# Fitting a helical minibinder to a face of greasy and charged residues

How does a small protein cover exposed hydrocarbon while satisfying the charged groups right beside it? That is the problem posed by the target, an NADH-ubiquinone oxidoreductase 51 kDa subunit iron-sulphur binding domain-containing protein, whose helices present leucine, isoleucine and aromatic rings among arginines, histidines and glutamates. All structures and outcomes here come from computational predictions of the interface, not from measurements.

Target sequence: MNKQADIVKCIARLSLFYKHESCGQCTPCREGCNWLNKMMWRFVDGKAKPSEIDMMWELSKQIEGHTICALGDAAAWPVQGLIRHFRPELERRMAEFHAQQEALKQKKIAA

Starting binder, 73 residues: GGPPSGDDEEEDMLSMSEEEMEEEMRLLMDFMREVYGEEDSESSRRKLMISMSMIRRMYMYIMRMKMRRRLNQ

Structure prediction before any mutation:
Amino acid sequence: MNKQADIVKCIARLSLFYKHESCGQCTPCREGCNWLNKMMWRFVDGKAKPSEIDMMWELSKQIEGHTICALGDAAAWPVQGLIRHFRPELERRMAEFHAQQEALKQKKIAA
Amino acid sequence: GGPPSGDDEEEDMLSMSEEEMEEEMRLLMDFMREVYGEEDSESSRRKLMISMSMIRRMYMYIMRMKMRRRLNQ
Repeated sequence: MNKQADIVKCIARLSLFYKHESCGQCTPCREGCNWLNKMMWRFVDGKAKPSEIDMMWELSKQIEGHTICALGDAAAWPVQGLIRHFRPELERRMAEFHAQQEALKQKKIAA
Repeated sequence: GGPPSGDDEEEDMLSMSEEEMEEEMRLLMDFMREVYGEEDSESSRRKLMISMSMIRRMYMYIMRMKMRRRLNQ
């Protein structure tokens, strides 16, 4: 069993696949898949701010149902499921990252 | 670590072993089943079925690219 698997990272890879498979003919799919992929990698590292969760949700809603093919819908659904079911985990990762960054800032100032 | 370029992201996908890819595919499918399979509705079942198909397509695409790399020797 691969013990390093991380569902947020897996979804980020999936969003990269959708970006690569987008035919580029409809703007919501092409631009949306690119932005979803970029934001997913920020969630993997915990670098995103809590407000970016809501921005990601709104973006997914602008993609879903607005594309010619089902690819845009399929790209939006894992992101929506992640936010709906794992929002506290995403927020916890963000809180830990930002607290660590604030602690590093205070160490440099105190020195 | 430095951020990867877009081409580095594709290389990272191709560097995964077949065992790693099977585990990630299983994790993704279990995830989709968890977040959409609990609601007993036609809409959730449709989203689940389509997502499972797309996840399989990604795995087959990666396997094809790995096989093509081997043939180029």

Each mutant is made from the template, the best design so far, and compared with it. Mutations are always in the binder.

## Around the target's Arg13

The first mutant is Asp12Asn/Glu24Lys. Both original residues form salt bridges with the target's Arg13, and Glu24 also touches its Cys10. With this pair, predicted binding comes out weaker than for the template. Asn12 has no steady partner, while Lys24 pairs with target Asp6. Removing both acids and adding a positive charge near Arg13 may be the cost, though the two mutations cannot be judged separately.

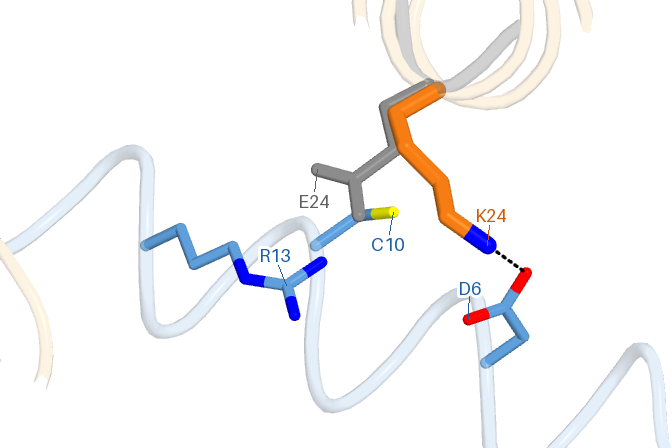
Glu24Lys near target Asp6, Cys10 and Arg13, with the old side chain gray, the new one orange and target residues blue. Only one of the repeated predictions is pictured each time, with dashes for its possible hydrogen bonds; the text counts only contacts that most of the models share.

## From the target's Trp77 to His85

Ile50Leu changes a residue lying against target Trp77. Applied to this binder, it is predicted to be neutral. Leucine keeps that contact, suggesting that either branching pattern fits.

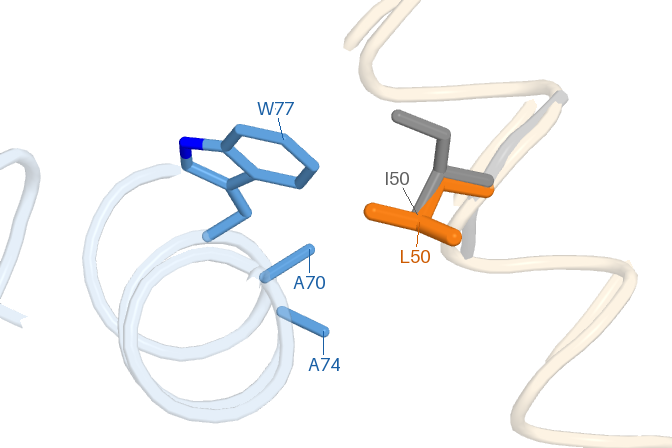
Ile50Leu beside target Ala70, Ala74 and Trp77.

Val35Ile enlarges a residue that touches target Gly81 and His85 and makes a backbone hydrogen bond to Arg84. Following this mutation, the target is expected to be bound about as well as before. Isoleucine retains the packing but not the hydrogen bond, and the starting design remains the template.

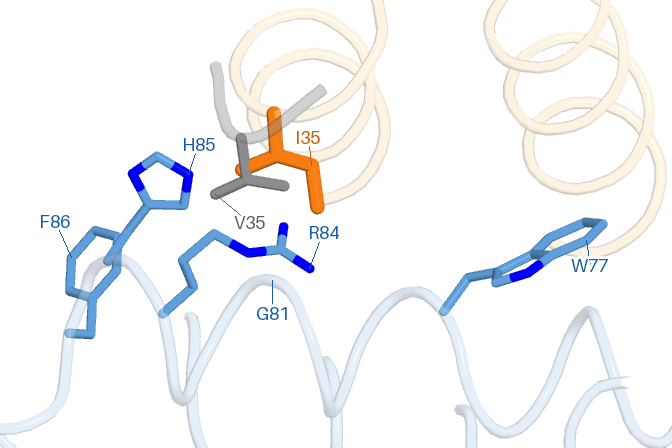
Val35Ile with target Gly81, Arg84 and His85.

## The binder's first helix and the edges of the site

Here Glu9Gln is examined, at a position resting against target Leu16. Modelled binding is enhanced, and the mutant becomes the template. Glutamine keeps that contact, lies against target Trp41, and hydrogen-bonds to both Trp41 and Asn37. An amide can donate as well as accept hydrogen bonds, which probably suits these partners better than a carboxylate.

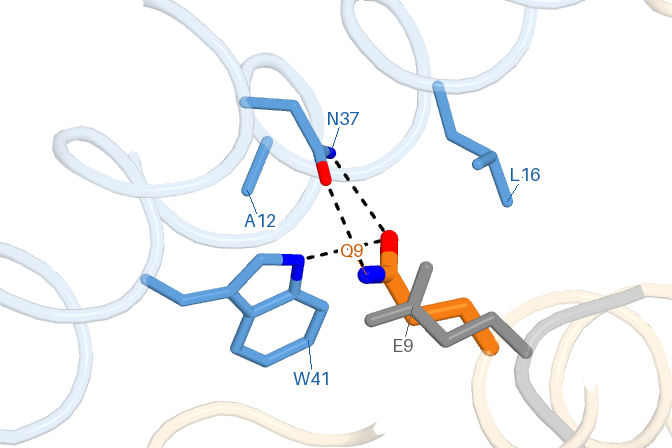
Glu9Gln among target Leu16, Asn37 and Trp41.

Leu27Met replaces a side chain touching target Ile7. Predicted binding holds. Methionine also reaches target Ala5 and Asp6, but the wider reach brings no evident benefit, and leucine stays.

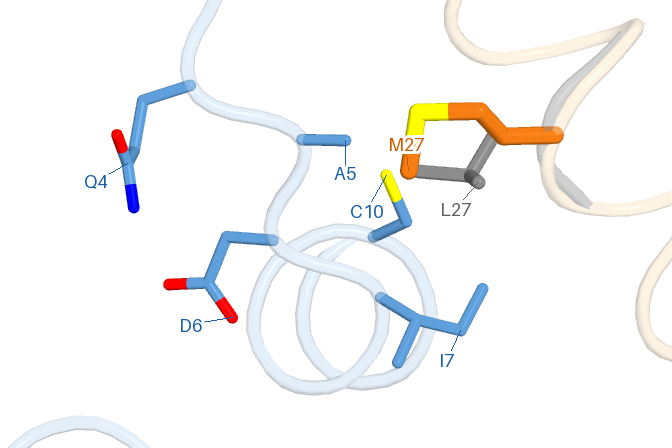
Leu27Met alongside target Ala5, Asp6 and Ile7.

In Met13Tyr/Lys47Tyr, the original methionine contacts target Arg13 and Leu16, and the lysine contacts Trp77. With both tyrosines, computed binding comes out far weaker. Those contacts persist, and hydrogen bonds appear from Tyr13 to the target's Arg13 backbone and from Tyr47 to its Glu64. The contacts do not explain the drop, a warning against judging a design by added hydrogen bonds.

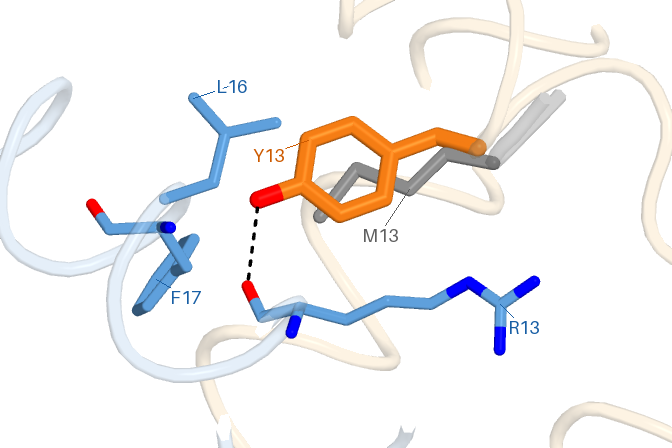
Met13Tyr next to target Arg13, Leu16 and Phe17.

Glu34Thr alters a residue that only grazes target His85 and Phe86. It is predicted to be neutral for binding and is not kept. Threonine just brushes His85, so there is probably little to gain or lose in this exchange.

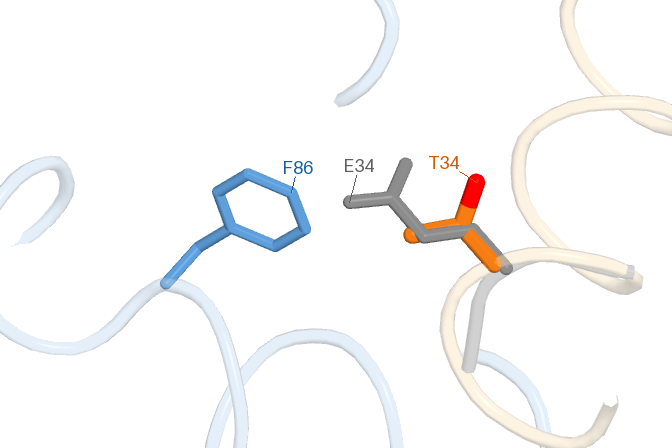
Glu34Thr near target Phe86.

## Along the target's Cys10 to Glu21

Met58Phe changes a residue nestled against target Leu14 and Phe17. Following it, the target is expected to be bound better, and Phe58 joins Gln9 in the template. The ring keeps both partners and adds target Arg13, although binder Met13 and Ile55 each give up a contact. A broad, rigid side chain plausibly covers this patch better than flexible methionine.

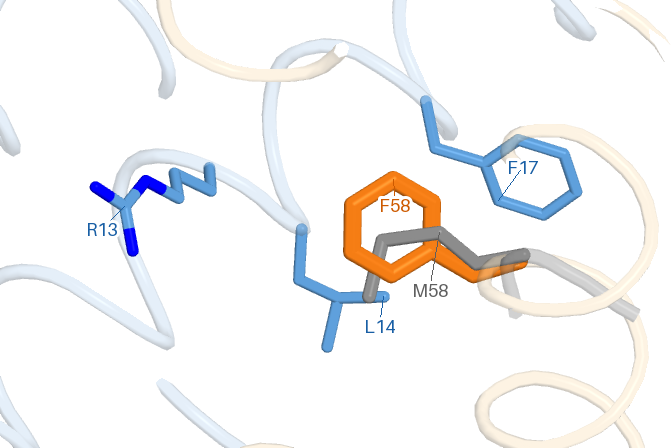
Met58Phe against target Arg13, Leu14 and Phe17.

Next comes Glu24Leu/Tyr61Phe. Glu24 touches target Cys10 and pairs with Arg13, while Tyr61 leans on target Phe17. Predicted binding is enhanced, and both mutations are carried forward. Leu24 trades the salt bridge for packing against Arg13, still touching Cys10, and Phe61 meets target Phe17 and His20. Nonpolar coverage of this helix, including arginine's hydrocarbon stem, may explain the gain, but neither mutation can be credited alone.

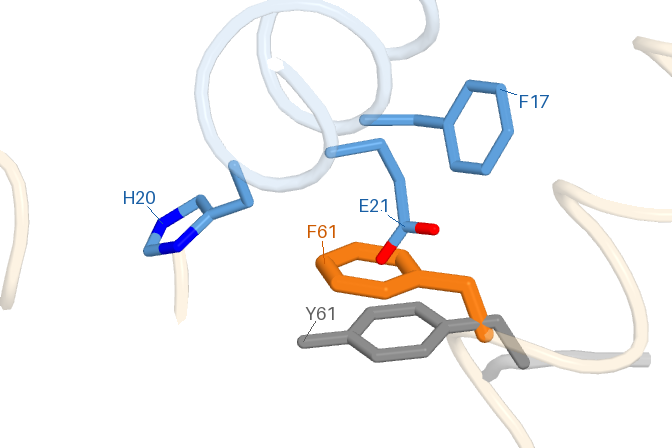
Tyr61Phe with target Phe17, His20 and Glu21.

## Across the binder's second and third helices

Phe31Ala/Arg57Phe alters two separate spots. Phe31 sits in a pocket formed by target Ile7, Ile11, Pro78, Gly81, Leu82 and Phe86, while Arg57 touches target Phe17 and forms a salt bridge with Glu21. Modelled binding worsens sharply. The binder can no longer be placed reliably, so no new contacts can be described. Emptying the pocket, breaking the salt bridge, or both could be responsible.

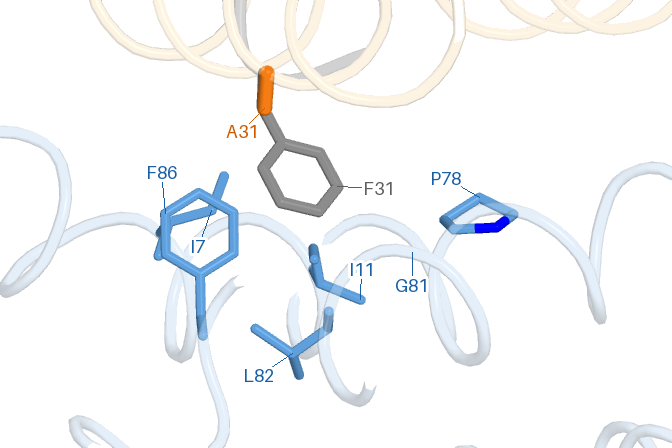
Phe31Ala amid target Ile7, Ile11, Pro78, Leu82 and Phe86.

Pro3Ser/Leu27Met changes a loop proline that skims target Asp45 and Lys47, and a leucine now touching target Ala5 and Cys10. With this pair, predicted binding comes out about equal, so the template stands. Ser3 has only glancing contacts, and Met27 meets target Gln4, Asp6 and Cys10. Again, methionine seems to offer nothing over leucine.

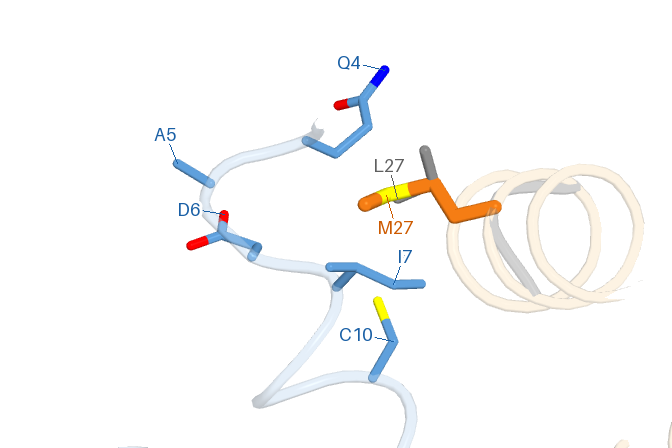
Leu27Met beside target Gln4, Asp6 and Cys10.

Lys47Trp/Ile50Trp replaces two neighbours of target Trp77, of which the lysine also pairs with target Glu64. The combination is predicted to be highly detrimental. Trp47 still touches Trp77 but cannot form the salt bridge, Trp50 contacts target Ala70 instead, and binder Met32 loses Trp77. Two bulky rings may crowd this region.

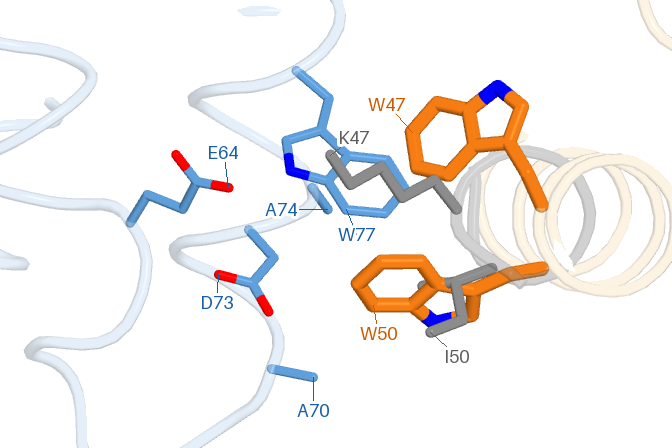
Lys47Trp/Ile50Trp around target Glu64, Ala70 and Trp77.

Leu24Phe/Phe31Glu swaps the leucine lying on target Cys10 and Arg13 and the phenylalanine in the pocket. Following these mutations, the target is expected to be bound far worse. No dependable bound arrangement emerges. Burying a carboxylate among nonpolar residues is a likely cause, though the larger residue at binder position 24 may contribute.

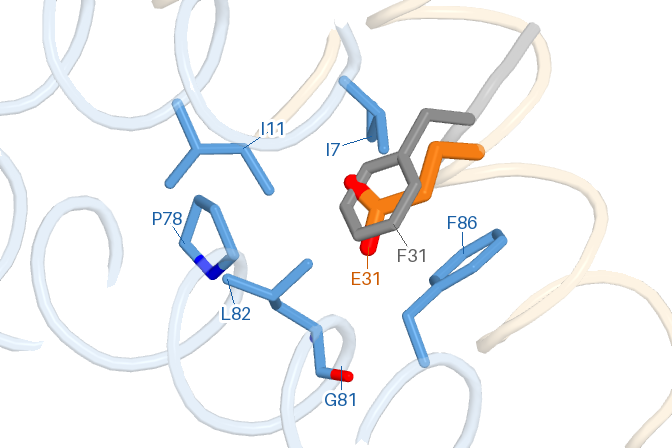
Phe31Glu among target Ile7, Ile11, Pro78, Leu82 and Phe86.

Here Tyr36Trp/Phe61Thr is examined. Tyr36 rests on target Trp77 and hydrogen-bonds to its backbone, while Phe61 covers target Phe17 and His20. Computed binding is diminished. Trp36 preserves tyrosine's interactions and adds target Gly81 and Arg84, but Thr61 loses His20. Links from binder Val35 to target Arg84 and from binder Lys47 to target Glu64 also disappear. Either the smaller threonine or a shift around the tryptophan could account for the decline.

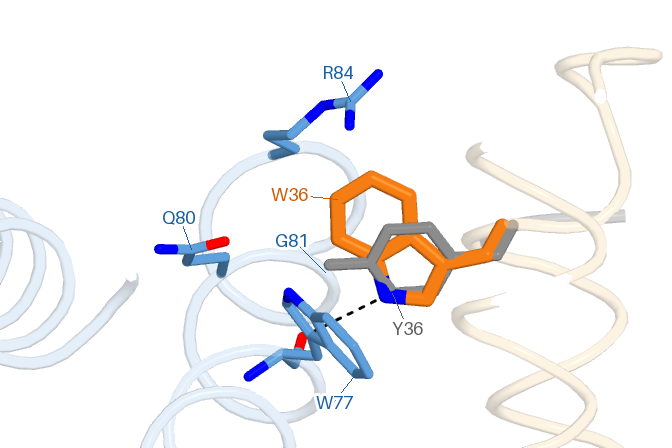
Tyr36Trp near target Trp77, Gly81 and Arg84.

Phe58Leu/Phe61Leu removes the rings that together cover target Arg13, Leu14, Phe17 and His20. Predicted binding worsens greatly. Both leucines still reach Phe17, but Leu58 loses Arg13, and Leu61 touches target Glu21 in place of His20. Hydrophobicity alone appears insufficient: the size or flatness of a ring probably matters at one or both positions.

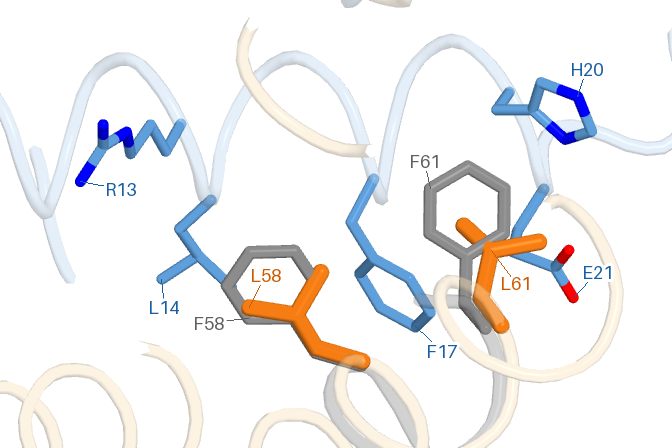
Phe58Leu/Phe61Leu along target Arg13, Leu14, Phe17, His20 and Glu21.

## In and around the pocket by the target's Gly81

Val35Leu changes a residue that contacts target Gly81 and His85, now with backbone hydrogen bonds to Arg84 and His85. With leucine, modelled binding comes out about equal, and valine is retained. Leu35 keeps only Gly81, while binder Ile50 and Met54 pick up target Ala70 and Leu71, respectively. These gains may offset the losses.

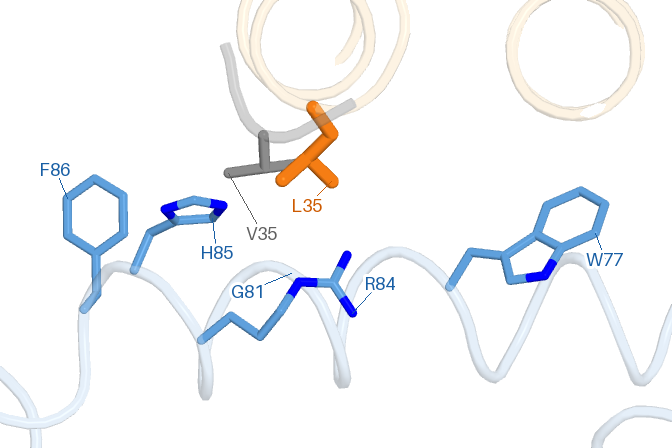
Val35Leu by target Gly81, Arg84 and His85.

Phe31Ile replaces the ring spanning the pocket from target Ile7 to Phe86. Applied to this binder, it is predicted to be severely detrimental. Isoleucine reaches only Ile7, and binder Leu28, Met32 and Val35 lose contacts too. This single mutation isolates position 31, and suggests that a shorter, branched side chain neither fills the pocket nor keeps the surrounding helix seated.

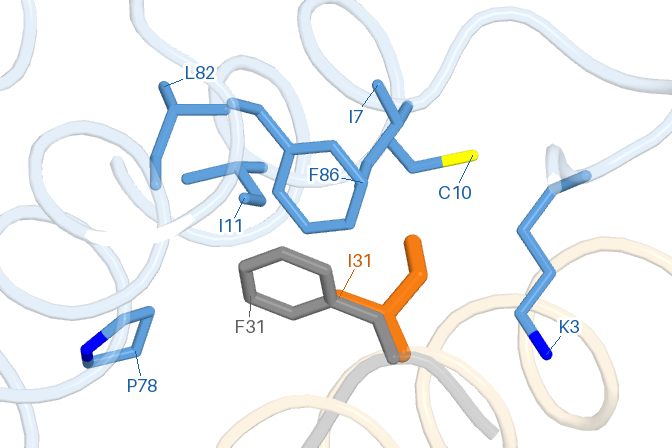
Phe31Ile with target Ile7, Ile11, Pro78, Leu82 and Phe86.

## The whole interface

The best design is Glu9Gln/Glu24Leu/Met58Phe/Tyr61Phe. It is predicted to bind far better than the starting binder, and its interface is modelled with confidence.

Final sequence: GGPPSGDDQEEDMLSMSEEEMEELMRLLMDFMREVYGEEDSESSRRKLMISMSMIRRFYMFIMRMKMRRRLNQ

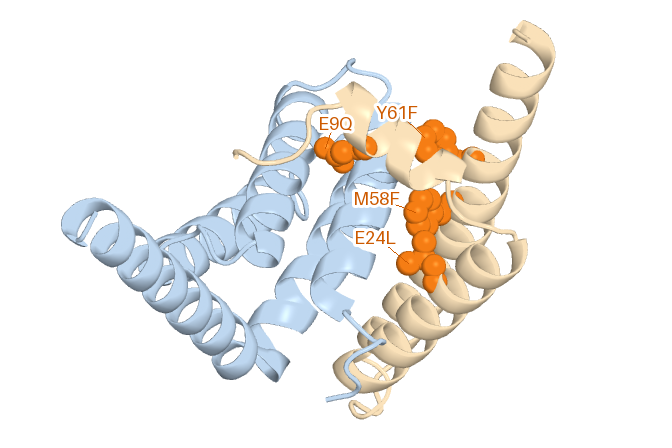
The final complex, with the target pale blue, the binder pale orange and side chains that differ from the start as orange spheres.

The predictions favor a binder with phenylalanine at position 31, filling the target's nonpolar pocket, and phenylalanine at 58, covering target Arg13, Leu14 and Phe17. Leucine at 24 and phenylalanine at 61 are favored as a pair. At position 9, a neutral amide that can hydrogen-bond to target Asn37 and Trp41 is preferred to an acid. The best model also retains salt bridges from binder Asp12, Lys47 and Arg57 to target Arg13, Glu64 and Glu21, respectively, though none is tested alone.

The modest substitutions tried at binder positions 3, 27, 34 and 35 make little predicted difference, as does leucine at 50. The predictions argue against a smaller or charged residue at 31, leucines at both 58 and 61, and replacing the acids facing target Arg13 with an amide and a lysine. They also disfavor both combinations that put an aromatic ring at binder position 47, beside the target's Trp77.